# Reshaping a nanobody against a Prevotellaceae HTH domain-containing protein

A phenylalanine in a loop, just after a proline, was the landmark of this site on the target, an HTH domain-containing protein from Prevotellaceae. In the starting nanobody, residues from the framework and all three complementarity-determining regions (CDRs) gathered around its ring.

Target sequence: MSESELSERQLNIISMIKGNPFVTGKEMSVTMSVTQRTIERDLSVLQKAGIIRHEGRVNAGVWVILEQGNTNS

Starting nanobody: EVQLVESGGGLVQPGGSLTLSCAASGFTFSINAMAWYRQAPGKKRELVAGISSGGITRYMDSVKGRFTISRDNAKNSVYLQMNSLRAEDTAVYYCAAFRYGSGLLGGLTIYWGQGTLVTVSS

Modelled complex:
């Protein structure tokens, strides 16, 4: 999946993670007024695409936005 | 030249208190999430407490009610108030700053301090 094919909701999830890497799926669902299942599907898509990863424990972890092929510097 | 300088660690008896401080420089402190991590001997570094750029806090379960994270954007500082300390809280505590690269998908770089040792022993 290319960056240009992300949904507006998926882009908003990324923006939330940048401001609060400790955010939970429940908090995302409340903020965006969608179901938790919708958030879980978006998170799965973003994870499978290699855009984000969850680090640490399920309930006490951090969302990480992964580097997308940038020149190493 | 990002710098994070921790202070406030030391030796304390069970039930005691310590305040950890982290002074930050070299980046725009107010727009970055900040955190305290700890690493005990033989264990992985783990998140203790986090504070978003907007002030939303997160705690690991074992420290809830005992530890308080706070930030002072005017002083570019983050603090960890540790109360009711226990032997299992013994670890090196690290200040962390969460910085993302430019652009929507700019990746995360975590900046770490050198750490401050907290020893809880009778």
């Amino acid at each position: 999946m290319s960056e240009s094919e992300l949904s507006e909701r998926q882009l908003n999830i990324i923006s939330m993670i940048k401001g609060n890497p400790f955010v939970t799926g429940k908090e995302m669902s409340v903020t965006m007024s969608v179901t938790q299942r919708t958030i879980e599907r978006d998170l799965s898509v973003l994870q499978k695409a290699g855009i984000i990863r969850h680090e640490g424990r399920v309930n006490a972890g951090v969302w990480v936005i992964l580097e997308q092929g940038n020149t190493n510097s | 030249e990002v710098q994070l300088v921790e202070s406030g660690g030391g030796l304390v008896q069970p039930g005691g208190s310590l305040t950890l401080s982290c002074a930050a420089s070299g980046f725009t402190f107010s727009i970055n999430a900040m955190a305290w991590y700890r690493q005990a001997p033989g264990k992985k570094r783990e998140l203790v407490a986090g504070i978003s750029s907007g002030g939303i806090t997160r705690y690991m379960d074992s420290v809830k009610g005992r530890f308080t994270i706070s930030r002072d954007n005017a002083k570019n500082s983050v603090y960890l108030q540790m109360n009711s300390l226990r032997a299992e809280d013994t670890a090196v505590y690290y200040c962390a700053a969460f910085r993302y690269g430019s652009g929507l998908l700019g990746g995360l770089t975590i900046y770490w301090g050198q750490g401050t040792l907290v020893t809880v022993s009778s």

Nothing was tested at the bench, so every structure and every change in binding described here was a computed prediction. Residues are numbered sequentially along each chain, without an antibody numbering scheme.

## Step 1: L108W

With the L108W swap, the binder's engagement with the target was predicted to be impaired. In CDR3, L108 had rested against target V64 and formed a backbone hydrogen bond with target I65. Tryptophan kept that bond but left V64 for target I17, K18, P21 and I65. Meanwhile, binder S53, Y100 and G107 lost contacts, suggesting that the large ring unsettled the surrounding fit.

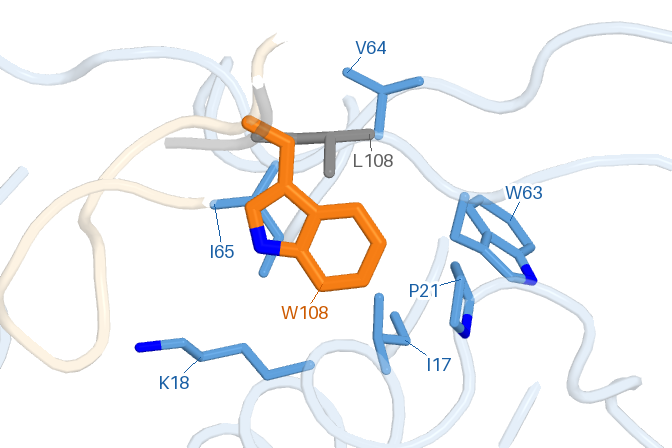
L108W, with the old side chain in gray, the new one in orange, and target I17, K18, P21, W63, V64 and I65 in blue. These views use one predicted model apiece and draw its polar contacts as dashes; a bond that most other predictions lack is treated as absent in the text.

## Step 2: S52Q

Following S52Q, the modelled complex was less stable. The CDR2 serine had touched target N20, and glutamine added a hydrogen bond to it. However, neighbouring S53 lost its hydrogen bonding to target G19, and CDR3's bonds rearranged. The longer side chain may have displaced a closely seated loop.

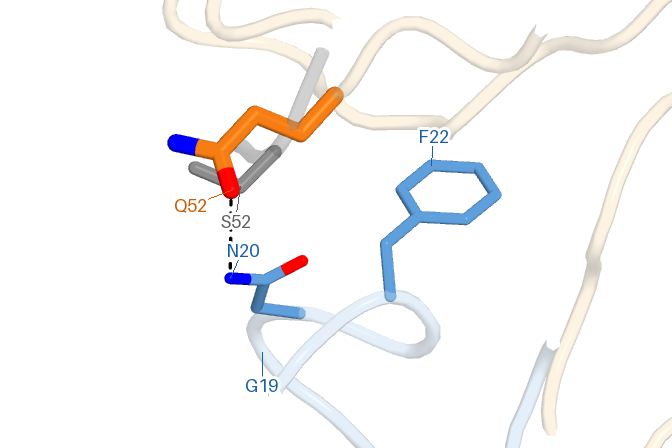
S52Q beside target G19, N20 and F22.

## Step 3: G54S

The G54S variant's predicted binding paralleled that of the starting design. Neither glycine nor serine made a lasting target contact from this CDR2 position. Elsewhere, binder L47 reached target A60 and binder Y100 bonded to the backbone of target W63, without evident benefit. The swap was not kept.

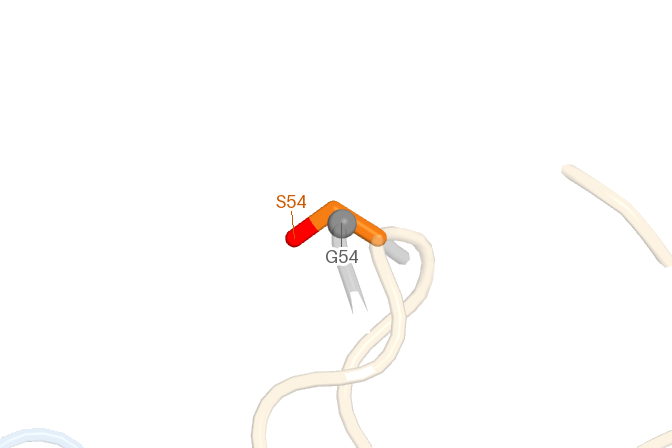
G54S, with no target residue near enough to be drawn.

## Step 4: R58K/L105W

Once the binder took on R58K/L105W, its engagement was expected to weaken. In CDR2, R58 had lain against target F22, hydrogen-bonded to its backbone and formed a salt bridge with target E27. Lysine, which lacks arginine's broad hydrogen-bonding head, kept only the packing. In CDR3, W105 retained target E3 but traded I14 for L6, I51 and Q68. Either swap could have been responsible.

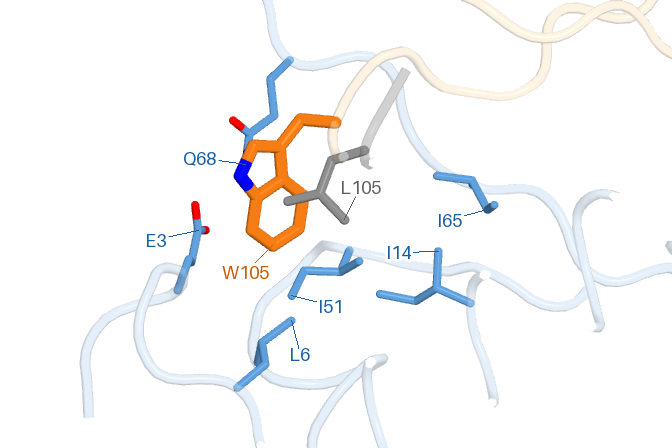
L105W among target E3, L6, I14, I51, I65 and Q68.

## Step 5: I56S/G107P

After I56S/G107P, the complex was predicted to be more stable. Position 56 in CDR2 only grazed target N20, before and after. In CDR3, G107 had made a backbone hydrogen bond to target E67, whereas proline nestled against target L66 and E67. Proline restricts the backbone and may have steadied the loop, although neither swap was tried alone. Both were carried forward in the new best design so far.

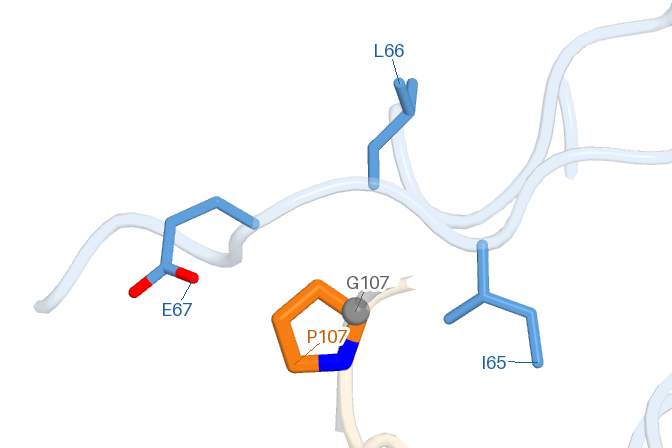
G107P beside target I65, L66 and E67.

## Step 6: G54S

On this new background, the G54S variant matched the best design so far in computed binding. Serine again found no steady partner on the target, and no other contacts changed. Glycine stayed.

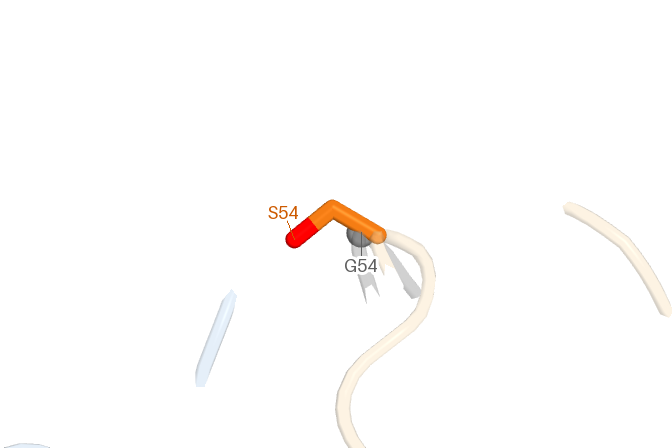
G54S, shown without target residues because none lay close enough.

## Step 7: F98Y/L108W

With F98Y/L108W in CDR3, predicted engagement was greatly impaired. Tyrosine covered target P21, F22 and V62 just as phenylalanine had, while W108 kept leucine's contacts and added packing against target I17, K18, P21 and I65. The contacts alone did not explain the drop. L108W had already been unfavorable by itself, and a hydroxyl near a nonpolar patch may have added a cost.

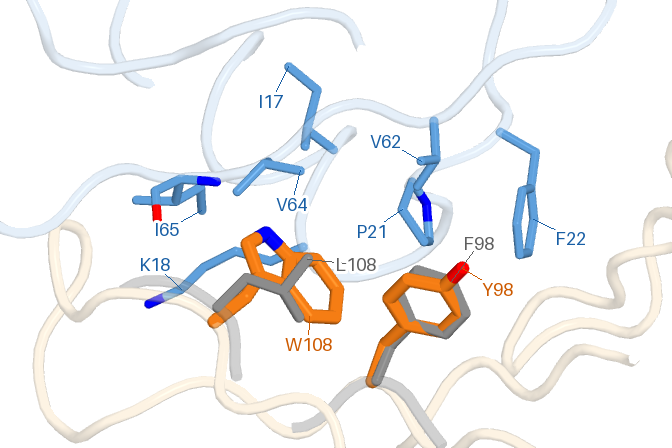
F98Y/L108W with target I17, K18, P21, F22, V62, V64 and I65.

## Step 8: G50F

Following G50F, the computed complex was far less stable. G50 in CDR2 had only brushed target F22, and the variant could not be placed reliably on the target. A plausible reading was that glycine, having no side chain, left room for the target's ring.

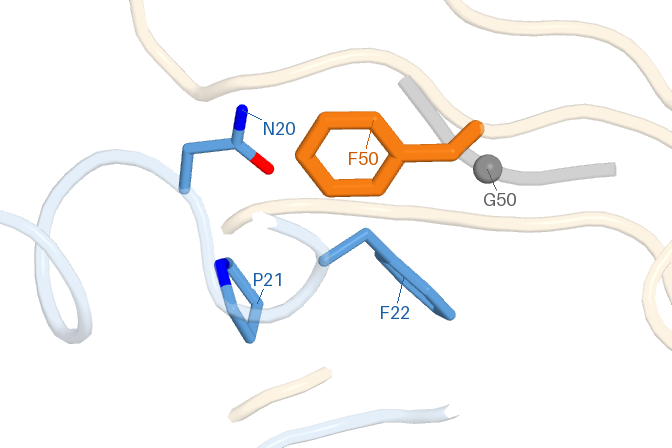
G50F near target N20, P21 and F22.

## Step 9: L108P

The L108P variant's modelled binding fell short of the best design so far. Proline still touched target V64, but the backbone hydrogen bond to target I65 vanished, consistent with proline having no amide hydrogen to donate. Binder L104 also lost target I14 and S15. New hydrogen bonds from binder S53, Y100 and G106 apparently did not compensate.

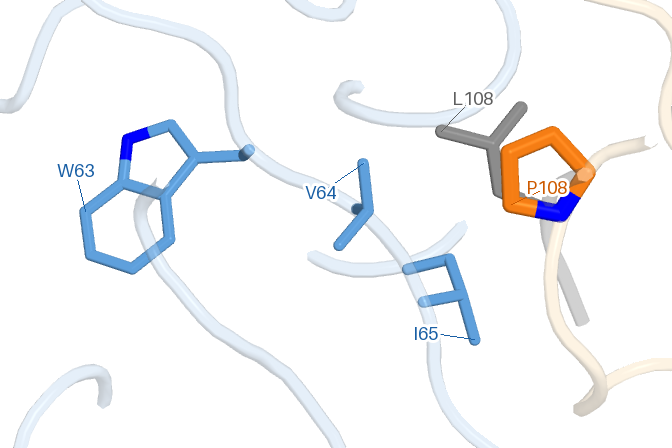
L108P beside target W63, V64 and I65.

## Step 10: A33F/G103Y

When the binder took on A33F/G103Y, its engagement was expected to suffer severely. A33 in CDR1 had sat against target P21 and F22, and the backbone of G103 in CDR3 had hydrogen-bonded to target K18. No trustworthy arrangement emerged for the variant. Crowding by either new ring was possible, but their effects could not be separated.

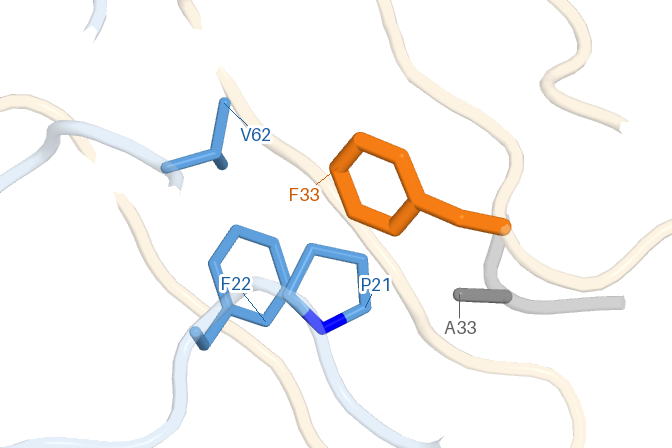
A33F near target P21, F22 and V62.

## Step 11: L104P

After L104P, the modelled complex was about equally stable. This CDR3 leucine had touched target E3, L11, I14 and S15 and made a backbone hydrogen bond to target K18. Proline kept only E3. Gains by binder L47, S53 and L105 may have offset the losses, showing how a well-connected residue can still be replaceable. The swap was not carried forward.

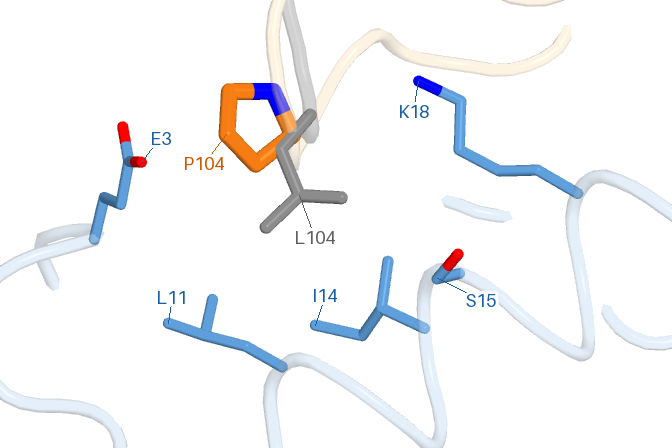
L104P with target E3, L11, I14, S15 and K18.

## Step 12: I51Y

The I51Y variant outperformed the best design so far in predicted binding. Both side chains made only glancing contact with target F22, so the benefit of this CDR2 swap was probably indirect. Binder N32 gained a hydrogen bond to the backbone of target K18, and framework L47 settled onto target A60 and G61, although binder S53 and L104 gave up contacts. Y51 was kept.

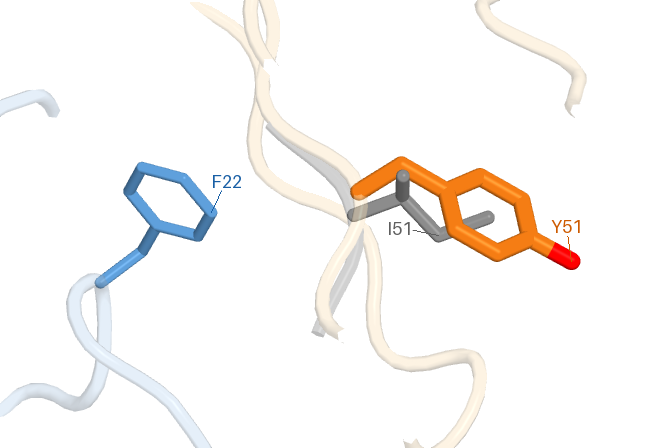
I51Y near target F22.

## Step 13: G50Y/Y100H

With G50Y/Y100H, the binder's engagement was predicted to fall sharply. Y50 pressed on target F22, which glycine had merely skimmed, and binder R58 lost its packing there. In CDR3, H100 kept tyrosine's contacts with target I17, K18, P21 and I65, but bonded to the backbone of K18 instead of W63. Bulk at position 50 was a likely contributor, given G50F, though histidine could have shared the blame.

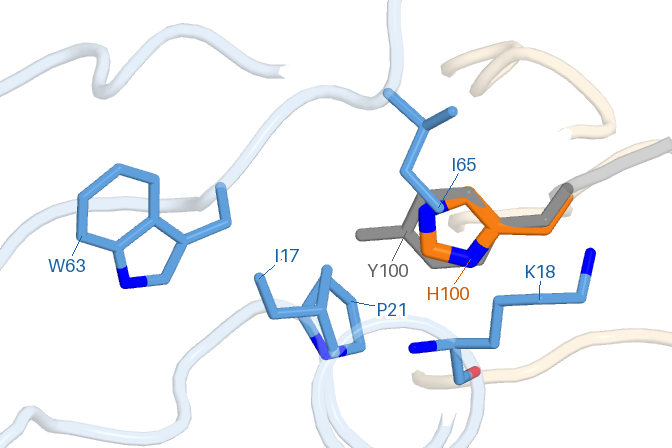
Y100H among target I17, K18, P21, W63 and I65.

## Step 14: F98E

Following F98E, the complex was computed to be much less stable. F98 had leaned on target F22 and V62, while the glutamate variant had no dependable placement. Burying a charge against this nonpolar patch would probably have meant shedding water without gaining a polar partner.

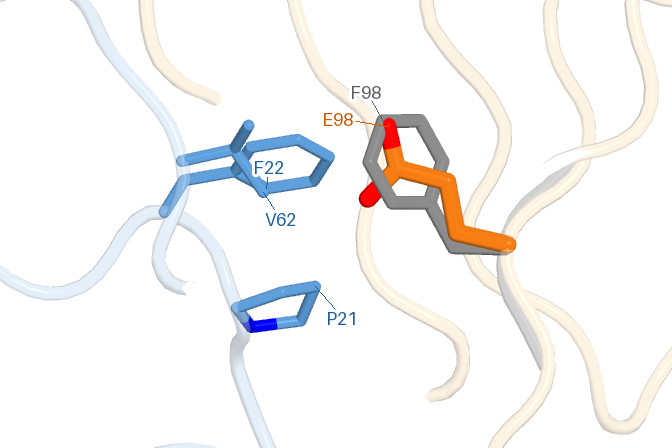
F98E near target P21, F22 and V62.

## Step 15: G54S/F98L

The G54S/F98L variant's predicted binding surpassed that of the best design so far. L98 retained target F22 and V62 and also reached P21. Unlike glycine, S54 hydrogen-bonded to the backbone of target G19, and binder S52 gained contacts with target G19 and F22.

G54S alone had been neutral on earlier backgrounds, so the smaller leucine may have let CDR2 seat differently. F98L was never tried alone, however, and the credit belonged to the pair. Both swaps were carried forward.

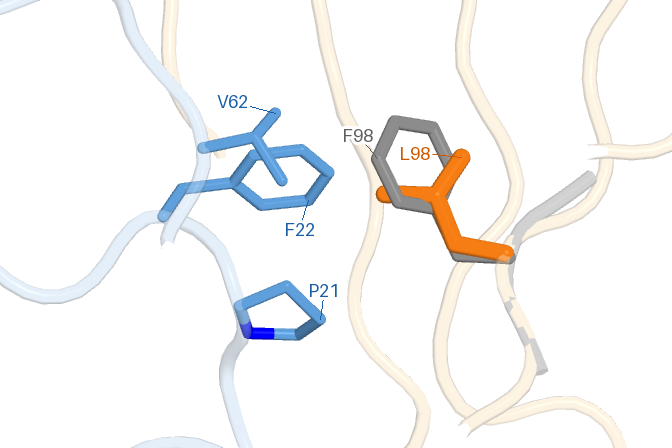
F98L near target P21, F22 and V62.

## Step 16: A33Y

Once the binder carried A33Y, its engagement was expected to be strongly impaired. Alanine had fitted against target P21 and F22. Tyrosine kept P21 and bonded to the backbone of target K18, but lost F22. Hydrogen bonds from binder N32 and S52 disappeared, as did the salt bridge from framework E46 to target R57. Such scattered losses suggested that the ring had shifted the whole binder.

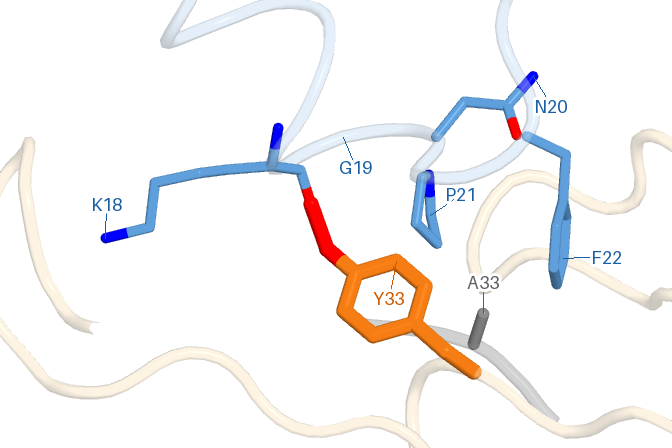
A33Y beside target K18, G19, N20, P21 and F22.

## Step 17: Y51T/Y100H

After Y51T/Y100H, the predicted complex was far less stable. Position 51 remained at the fringe of target F22, but binder N32 and S52 lost contacts gained in earlier steps. H100 held target K18 and I65 while giving up I17, P21 and the hydrogen bond to W63. Removing either tyrosine could have mattered.

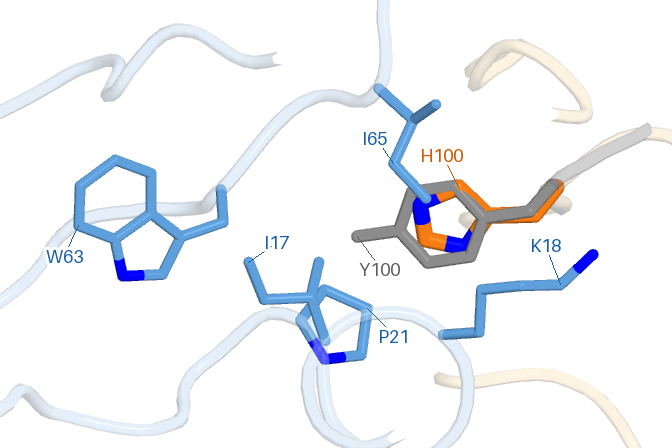
Y100H with target I17, K18, P21, W63 and I65.

## Step 18: L98F/L105V

The L98F/L105V variant's computed binding fell far below that of the best design so far. Phenylalanine touched the same target residues as leucine, namely P21, F22 and V62. The shorter V105 kept target I14 but lost E3, and binder L104 lost its backbone bond to target K18. The cost could have come from the restored ring, the shortened side chain or both.

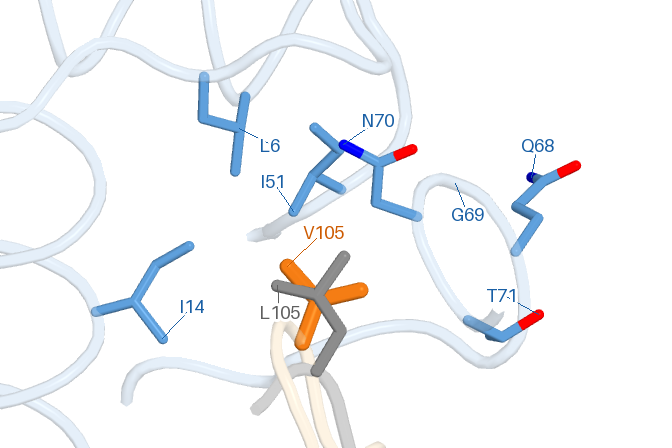
L105V with target L6, I14, I51 and Q68 through T71.

## The resulting design

The best design overall came from step 15 and carried I51Y/G54S/I56S/F98L/G107P. It was predicted to bind far better than the starting nanobody, and its interface was modelled with confidence.

Final nanobody: EVQLVESGGGLVQPGGSLTLSCAASGFTFSINAMAWYRQAPGKKRELVAGYSSSGSTRYMDSVKGRFTISRDNAKNSVYLQMNSLRAEDTAVYYCAALRYGSGLLGPLTIYWGQGTLVTVSS

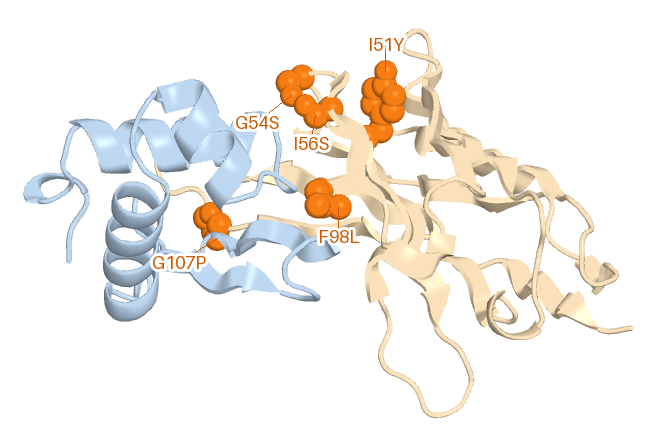
The whole final complex, with the target in pale blue, the binder in pale orange and the side chains that differ from the start as orange spheres.

## What this target wants from a binder

The predictions favored a close, nonpolar fit around target P21, F22 and V62, with alanine at binder position 33, leucines at 47 and 98, and glycine leaving room at 50. Polar contacts bordered this core: binder S52 and S54 bonded to the backbone of target G19, while binder R58 and E46 paired with target E27 and R57, respectively. Tyrosine was preferred at binder position 51 despite hardly touching the target.

Along CDR3, the favored design placed tyrosine at 100 against target I17, K18, P21 and I65, leucine at 105 against target E3 and I14, and proline at 107 beside target E67. Position 108 did best with leucine, which combined packing on target V64 with a backbone bond to target I65. Position 104 tolerated proline.

The predictions argued against aromatic rings at binder positions 33 and 50, glutamine at 52, a negative charge at 98, and tryptophan or proline at 108. Lysine at 58, histidine at 100 and replacements at 105 also warranted caution, though they were tried only in pairs. Larger side chains often added contacts without improving predicted binding, so each swap was best judged by what happened across the whole interface.